# Substitutions in a minibinder against a DUF4143 domain-containing protein

Target, the DUF4143 domain-containing protein of Mobiluncus mulieris: MLLRDALLGHRASNTGHDLENMVFLELLRREYQVSSAETPKGEIDFYAQRGEETRYIQVALSALEPDTLTRELRSFQALPTGSNCVLITMDRLLLDTGAIPQLNAAEFLAGAELPF

Starting design, a 93-residue minibinder: MSDFEENPKRFEKALKNLIKSVEEDDSEAIDGLDLFIAYLIFLKRYAKSPEELEEFIEKLGDNYYDIVELIAKERGEDPEEIIKEIDKVLAKV

Modelled complex:
Amino acid sequence: MLLRDALLGHRASNTGHDLENMVFLELLRREYQVSSAETPKGEIDFYAQRGEETRYIQVALSALEPDTLTRELRSFQALPTGSNCVLITMDRLLLDTGAIPQLNAAEFLAGAELPF
Amino acid sequence: MSDFEENPKRFEKALKNLIKSVEEDDSEAIDGLDLFIAYLIFLKRYAKSPEELEEFIEKLGDNYYDIVELIAKERGEDPEEIIKEIDKVLAKV
């Protein structure tokens, strides 16, 4: 019997939700005020404010699949021109995000600054 | 509110999520080392008490090398090089 079978059981896990929680806690640690944002084109995981800084942040475990990437970016389309948007994922590959910056989640959690 | 803040077994659940994700990821999109590092940073920064941190360190000790071996196999690297990389990142956190 494999050690992992004894510890984990056989149920599905929600690593994407864990990642969202880790990003939320890191934003709080950096002293951002954090809320979610709802738009006509979908929900955005985090709206982060610190002084005059604002960021709209989408978090996904991976957005390599084109349909997933499209879905993650769609909510940003409803925002005013000039809104500071960031996509945070565990991907190391550069995704086709257009003008929206992509940030690796492990690098963010280790201290990398948000763009803008 | 974070599930991590309200779940009394949050680190055990996080470890289970981590192991499952490393086992299931056979793509180039997600580096298992990055995922393991994210969980380790979380543990280092956000344990609610010394007791909670000690409990997870004990459980991690039972699984640490197994997780490192899985990551090393995925990357085609020596497990000792994976451990060195982890230590280097965590020293900065």

All structures and changes in binding described here are computed, not measured.

## Trial 1

The binder substitutions Ala14→Met and Asp31→Glu are predicted to hurt binding. Originally, Ala14 in helix 1 makes no steady contact, and Asp31 in helix 2 only grazes target Met90. The variant cannot be placed reliably on the target, leaving the loss unexplained. The starting sequence remains the working design.

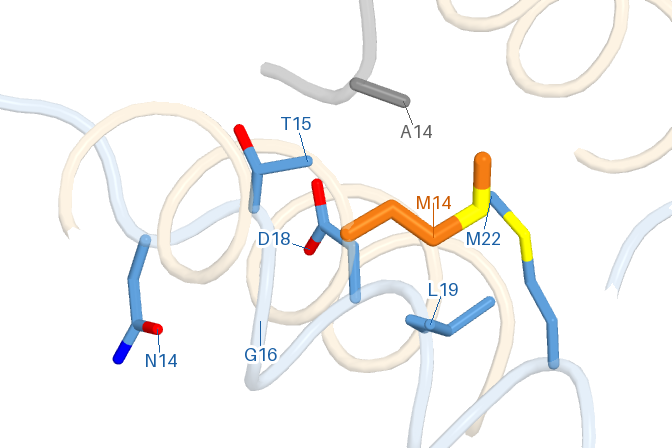
Ala14→Met, overlaid on the earlier complex near target Asp18 and Met22, with the old side chain gray, the new one orange and target residues blue. In every panel, a dashed line is a polar contact in that particular model; some don't hold up in repeat predictions, and the text doesn't count them.

## Trial 2

The variant with Ala14→Met, Asn17→Asp and Ala38→Ile is predicted to be a much stronger binder. Ala38 in helix 2 only brushes target Met22 and Leu109, whereas Ile38 nestles against both, plus Met90 and Ala106. Filling this hydrophobic space probably drives the gain, since Met14 has no steady partner and Asp17 trades a hydrogen bond to target Asp18 for like-charge proximity. The binder shifts position, and the variant becomes the working design.

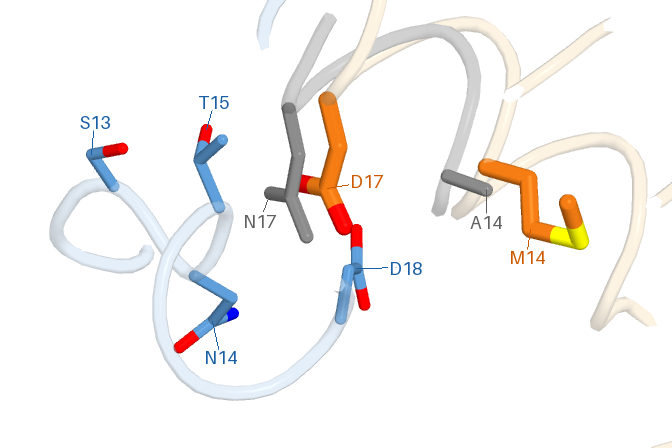
Asn17→Asp and Ala14→Met near target Ser13, Thr15 and Asp18.

## Trial 3

Here Asn7→Ile, Leu35→Phe and Tyr39→Leu raise predicted binding. In helix 2, Leu35 reaches only target Met90, but the broad ring of Phe35 also covers Thr15, Met22 and Leu61. Leu39 keeps target Met22 while giving up tyrosine's hydrogen bond to Asp18, and Ile7 grazes target Leu25. The binder shifts again, bringing its Met14 onto target Met22. Wider nonpolar coverage plausibly outweighs the lost bond, and all three substitutions are kept.

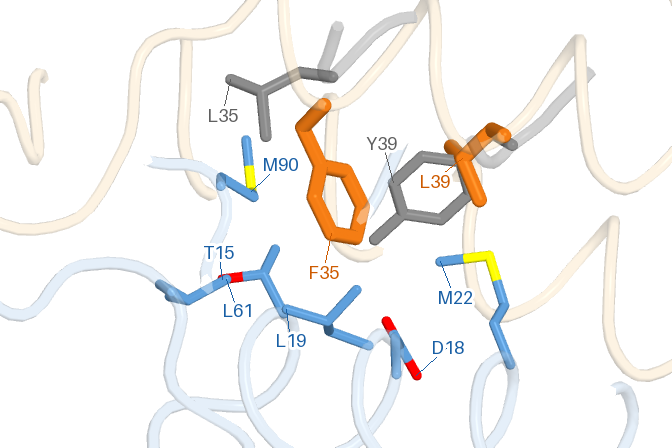
Leu35→Phe and Tyr39→Leu beside target Thr15, Asp18, Met22 and Met90.

## Trial 4

Binding is evaluated for Leu18→Val, Leu39→Ile and Phe42→Tyr, which are predicted to hurt it greatly. Phe42 lies against target Met22 and Leu25. Tyr42 leaves Met22, reaches Leu109 and hydrogen-bonds to the backbone of target Glu26. Ile39 retains target Met22, while Val18 loses a faint touch on Thr15. Binder Ile41 and Tyr46 also lose contacts, suggesting that the new bond does not repay the disturbed packing. The working design stands.

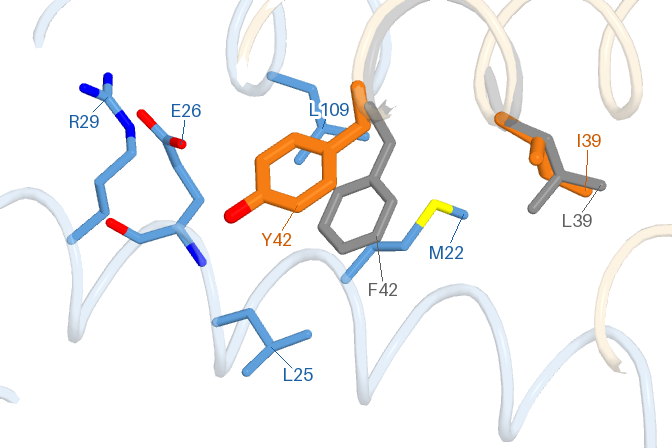
Phe42→Tyr and Leu39→Ile near target Met22, Leu25 and Glu26.

## Trial 5

The variant with Met14→Ala, Asp17→Asn and Phe35→Leu, all returns to starting residues, is a much weaker binder in the prediction. It has no dependable placement and is discarded. Binder Met14 and Phe35 both cover target Met22 in the working design, so shrinking them together may expose that patch.

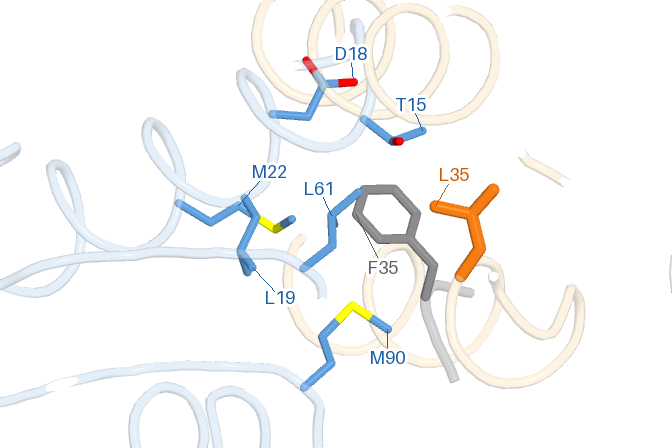
Phe35→Leu, overlaid on the earlier complex near target Thr15, Met22, Leu61 and Met90.

## Trial 6

Here Arg10→Leu, Asp26→Glu and Asp31→Glu raise computed binding. Leu10 skims target Leu25 just as arginine does, and neither new glutamate has a steady partner. Binder Val93 gains target Ala110, but binder Arg45 and Tyr46 lose contacts. The interface does not clearly explain the improvement. All three are carried forward.

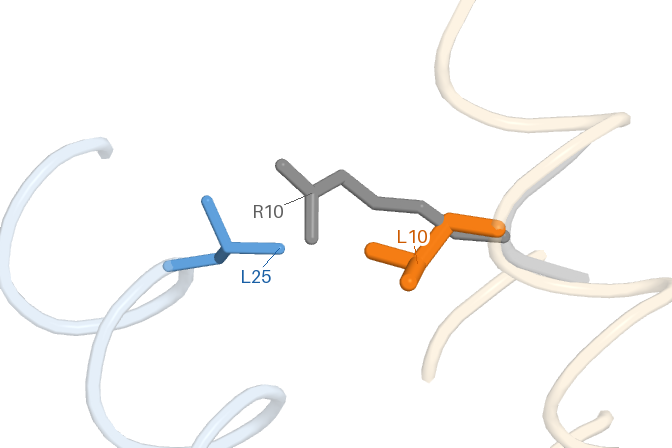
Arg10→Leu beside target Leu25.

## Trial 7

Ser21→Gly, Phe35→Leu and Val89→Ala are predicted to hurt binding. Leu35 keeps target Met90 but gives up Thr15, Met22 and Leu61, and binder Ile38 slips from target Met22 toward Ala105 and Leu109. Gly21 loses a slight touch on target Thr15, and position 89 makes no steady contact either way. Losing the ring is the likeliest cause, although glycine may also destabilize helix 1. None is kept.

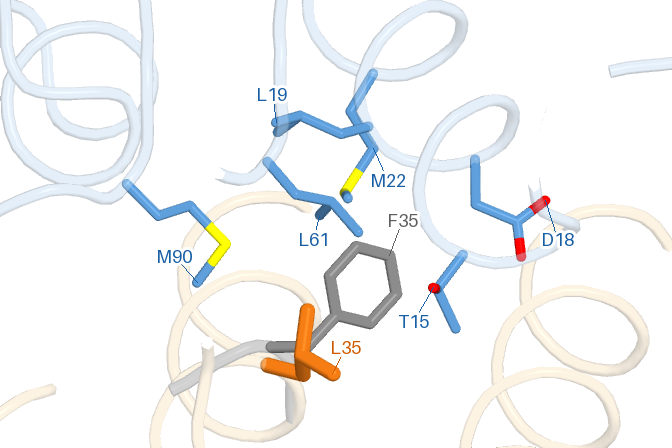
Phe35→Leu among target Thr15, Met22, Leu61 and Met90.

## Trial 8

Set against the working design, the variant with Phe35→Met, Ile41→Met and Phe42→Gln is modelled as a much weaker binder. Met35 holds target Met22 and Met90 but loses Thr15 and Leu61, and Met41 keeps target Ala110 but loses Leu109. Polar Gln42 leaves target Met22 and Leu25 for Leu109. These flexible side chains apparently cover the hydrophobic surface less well, and they are dropped.

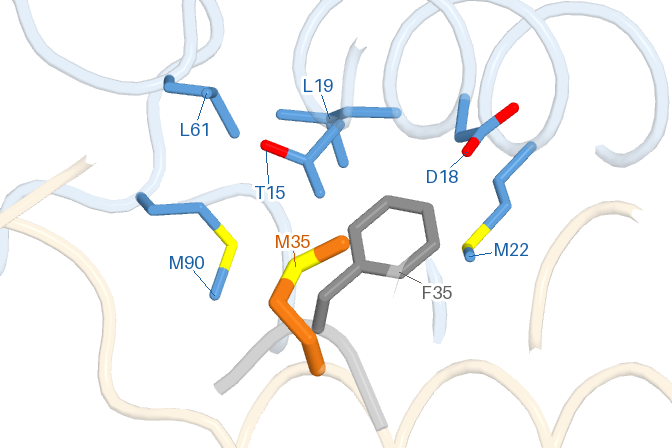
Phe35→Met near target Thr15, Met22, Leu61 and Met90.

## Trial 9

Here Asp34→Tyr and Ile38→Trp sharply lower predicted binding. No trustworthy complex emerges, and the working design stays. Tyrosine cannot reproduce the salt bridge from binder Asp34 to target Arg92, and tryptophan may be too large for the space Ile38 fills among target Met22, Met90 and Ala106.

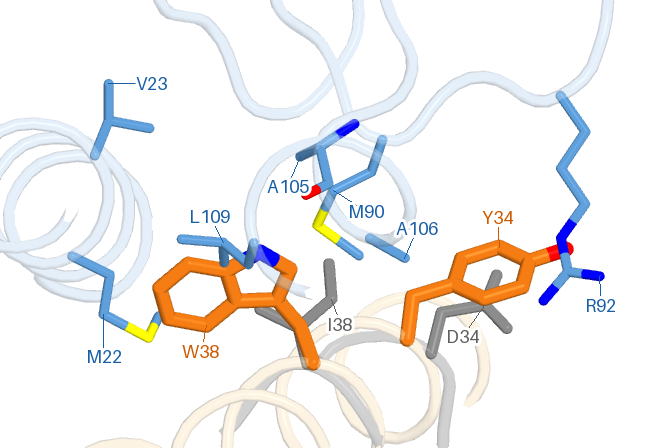
Ile38→Trp and Asp34→Tyr, overlaid on the earlier complex near target Met22, Met90, Arg92 and Ala106.

## Trial 10

Binding is evaluated for Leu10→Met and Arg45→Leu, which are predicted to hurt it. Met10 rests more fully on target Leu25. In helix 2, Arg45 forms a salt bridge with target Glu26, whereas Leu45 merely lies against that residue. The bridge seems worth the cost of placing a positive charge near target Arg29 and Arg30. Neither substitution is retained.

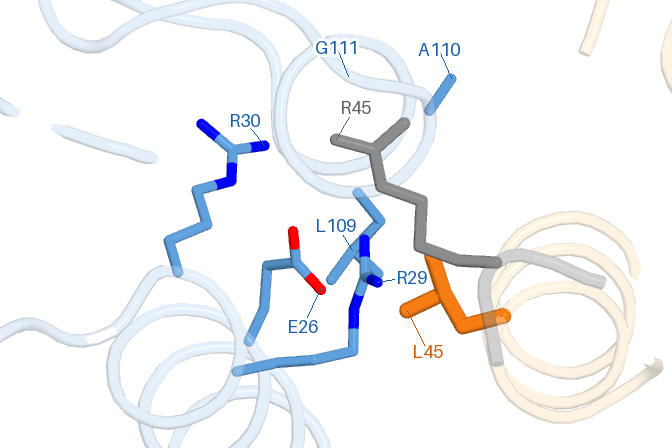
Arg45→Leu beside target Glu26, Arg29 and Arg30.

## Trial 11

The variant with Met14→Leu, Asp17→Glu and Arg45→Leu is expected to be a much weaker binder. Its position on the target is unresolved, and it is set aside. The bridge to target Glu26 again becomes impossible, and the helix 1 substitutions may also disturb contacts with target Asn14, Asp18 and Met22.

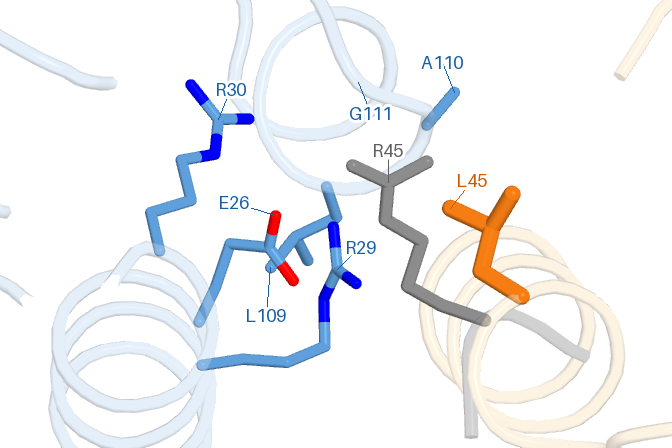
Arg45→Leu, overlaid on the earlier complex near target Glu26 and Arg29.

## Trial 12

Here Ile19→Lys and Tyr46→Met raise predicted binding. Tyr46 touches target Arg29 and hydrogen-bonds to the backbone of Leu25. Met46 instead lies along target Leu25, Glu26 and Arg29, while binder Asp3 and Phe4 reach target Leu28, and Phe4 also meets Arg29. Position 19 has no steady contact before or after, so the gain may come from a slimmer residue 46 letting this edge close up. The variant becomes the working design.

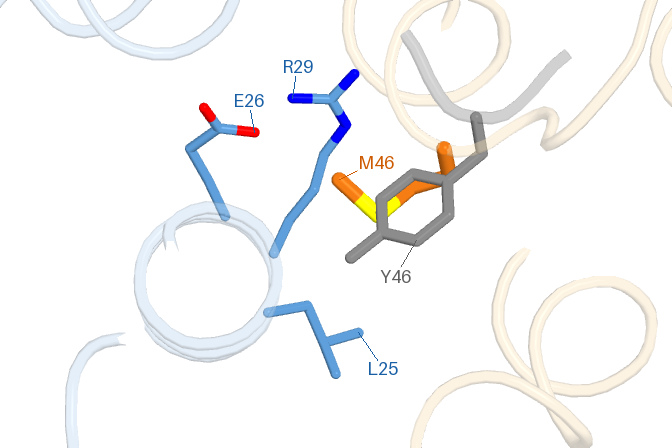
Tyr46→Met against target Leu25, Glu26 and Arg29.

## Trial 13

Ile7→Phe, Met14→Tyr and Leu39→Asn are predicted to hurt binding severely. No reliable arrangement is found, and the variant is dropped. Binder Met14 and Leu39 both contact target Met22, which probably suits more polar replacements poorly. Ile7 only grazes target Leu25, so the part played by Phe7 is unclear.

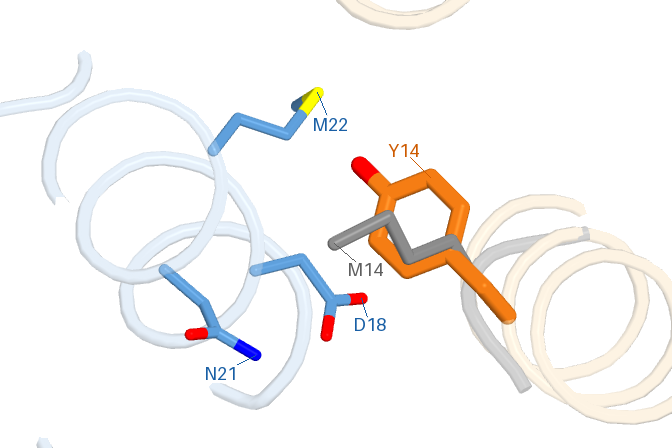
Met14→Tyr, overlaid on the earlier complex near target Asp18, Asn21 and Met22.

## Trial 14

The variant with Leu39→Tyr, Phe42→Trp and Arg45→Trp is computed to be a much weaker binder. It cannot be positioned with confidence and is not kept. Larger rings may crowd target Met22 and Leu25, where binder Leu39 and Phe42 sit, and Trp45 has no charge to pair with target Glu26.

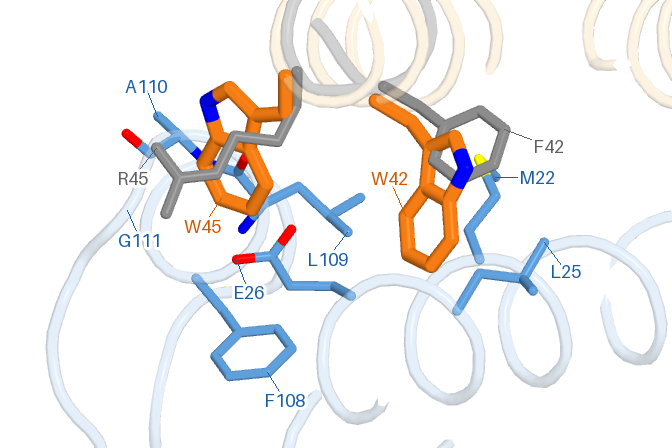
Arg45→Trp and Phe42→Trp, overlaid on the earlier complex near target Met22, Leu25 and Glu26.

## Trial 15

Here Leu39→Ile and Ile41→Trp greatly lower predicted binding. Ile39 still touches target Met22, but Trp41 keeps only Ala110 of the target's Leu109 and Ala110 pair. Binder Val93 loses target Ala110, and binder Arg45 loses a backbone hydrogen bond with target Arg29. Tryptophan may fit poorly here, though Ile39 also appears in trial 4 and could share the blame. The working design is unchanged.

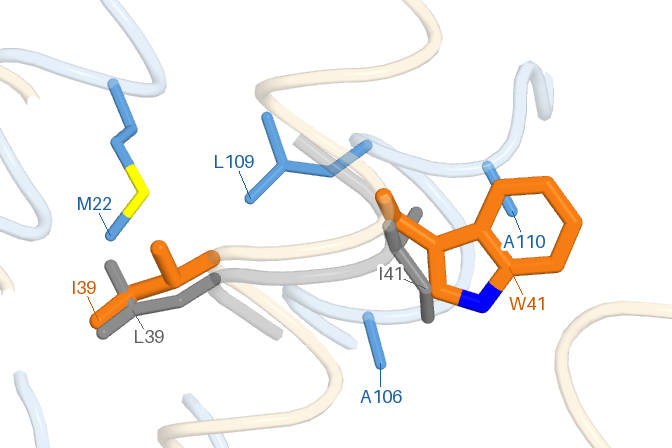
Ile41→Trp and Leu39→Ile near target Met22, Leu109 and Ala110.

## Trial 16

Binding is evaluated for Phe11→Met and Ile30→Glu, which are predicted to help it. Position 11 has no steady contact in either form, and Glu30 gives up isoleucine's contacts with target Leu61 and Met90. Binder Glu31 and Asp34 now meet target Met90, and Phe42 gains target Leu109, although Asp3 and Phe35 each lose a contact. Any benefit seems indirect, perhaps a resettling of helix 2. Both substitutions are carried forward.

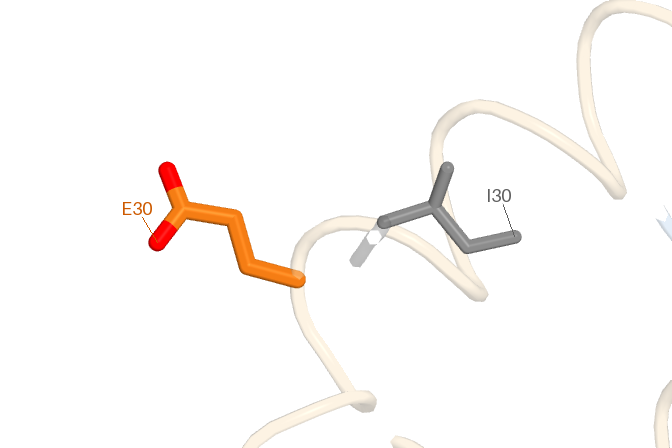
Ile30→Glu, with the earlier binder overlaid on the new complex and no target residue near enough to draw.

## Trial 17

The variant with Met14→Asp, Phe35→Tyr and Arg45→Tyr is predicted to be a much weaker binder. It yields no dependable complex and is discarded. Asp14 would put a negative charge beside target Asp18, Tyr35 would bring a hydroxyl to a largely nonpolar patch, and Tyr45 cannot form the salt bridge with target Glu26. Any of these could contribute.

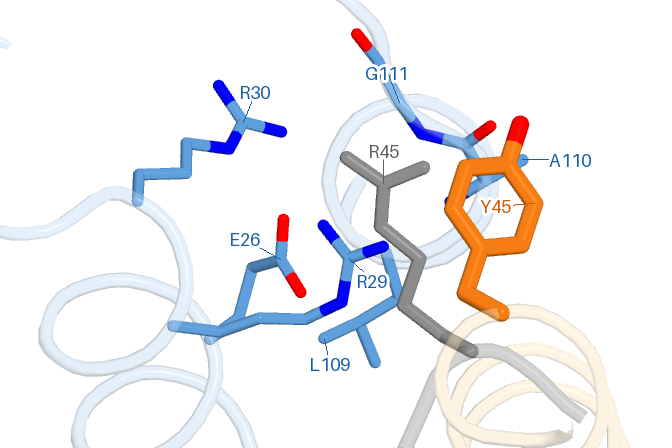
Arg45→Tyr, overlaid on the earlier complex near target Glu26, Arg29 and Arg30.

## Trial 18

Here Phe4→Leu, Leu10→His and Phe35→Val sharply lower modelled binding. The variant's placement is uncertain, and it is not adopted. Valine is probably too short to span target Thr15, Asp18, Met22 and Met90 as Phe35 does. Leu4 may also loosen the contact with target Leu28 and Arg29, while His10 replaces a residue only marginally in contact.

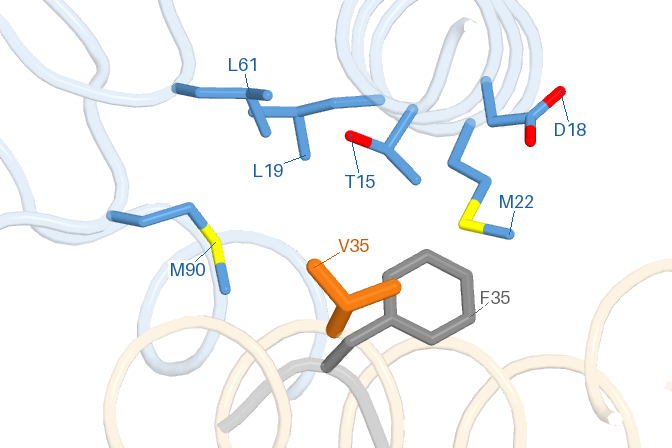
Phe35→Val near target Thr15, Asp18, Met22 and Met90.

## What the target favors

The best design comes from trial 16. It has a confidently modelled interface and is predicted to bind far better than the starting design.

Final sequence: MSDFEEIPKLMEKMLKDLKKSVEEDESEAEEGLDFFIILLIFLKRMAKSPEELEEFIEKLGDNYYDIVELIAKERGEDPEEIIKEIDKVLAKV

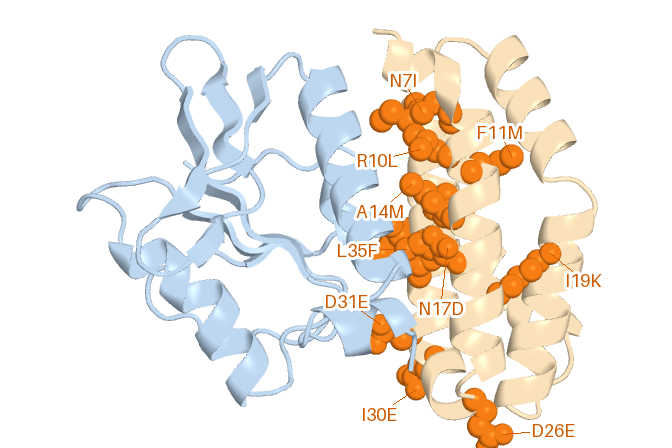
The whole final complex, with the target pale blue, the binder pale orange and side chains that differ from the start as orange spheres.

Every trial combines substitutions, so preferences at single positions are inferences. The predictions chiefly favor hydrophobic cover over target Met22 and the nearby Leu25, Met90, Ala106 and Leu109. Binder helix 2 supplies most of it, through phenylalanine rings at 35 and 42, compact isoleucines at 38 and 41, and leucine at 39. Binder Met14 adds cover from helix 1, while Phe4 and a flexible Met46 extend the interface toward target Leu28 and Arg29.

Around this core, the predictions favor complementary charges: binder Arg45 with target Glu26 and binder Asp34 with target Arg92. The final model also pairs binder Lys13 with target Asp18.

They disfavor removing the charge at binder position 45, replacing Phe35 with a smaller residue, putting more polar side chains against target Met22, and placing tryptophan at binder positions 38, 41 or 42. Well-fitted nonpolar contact appears to count for more here than sheer bulk or an extra hydrogen bond.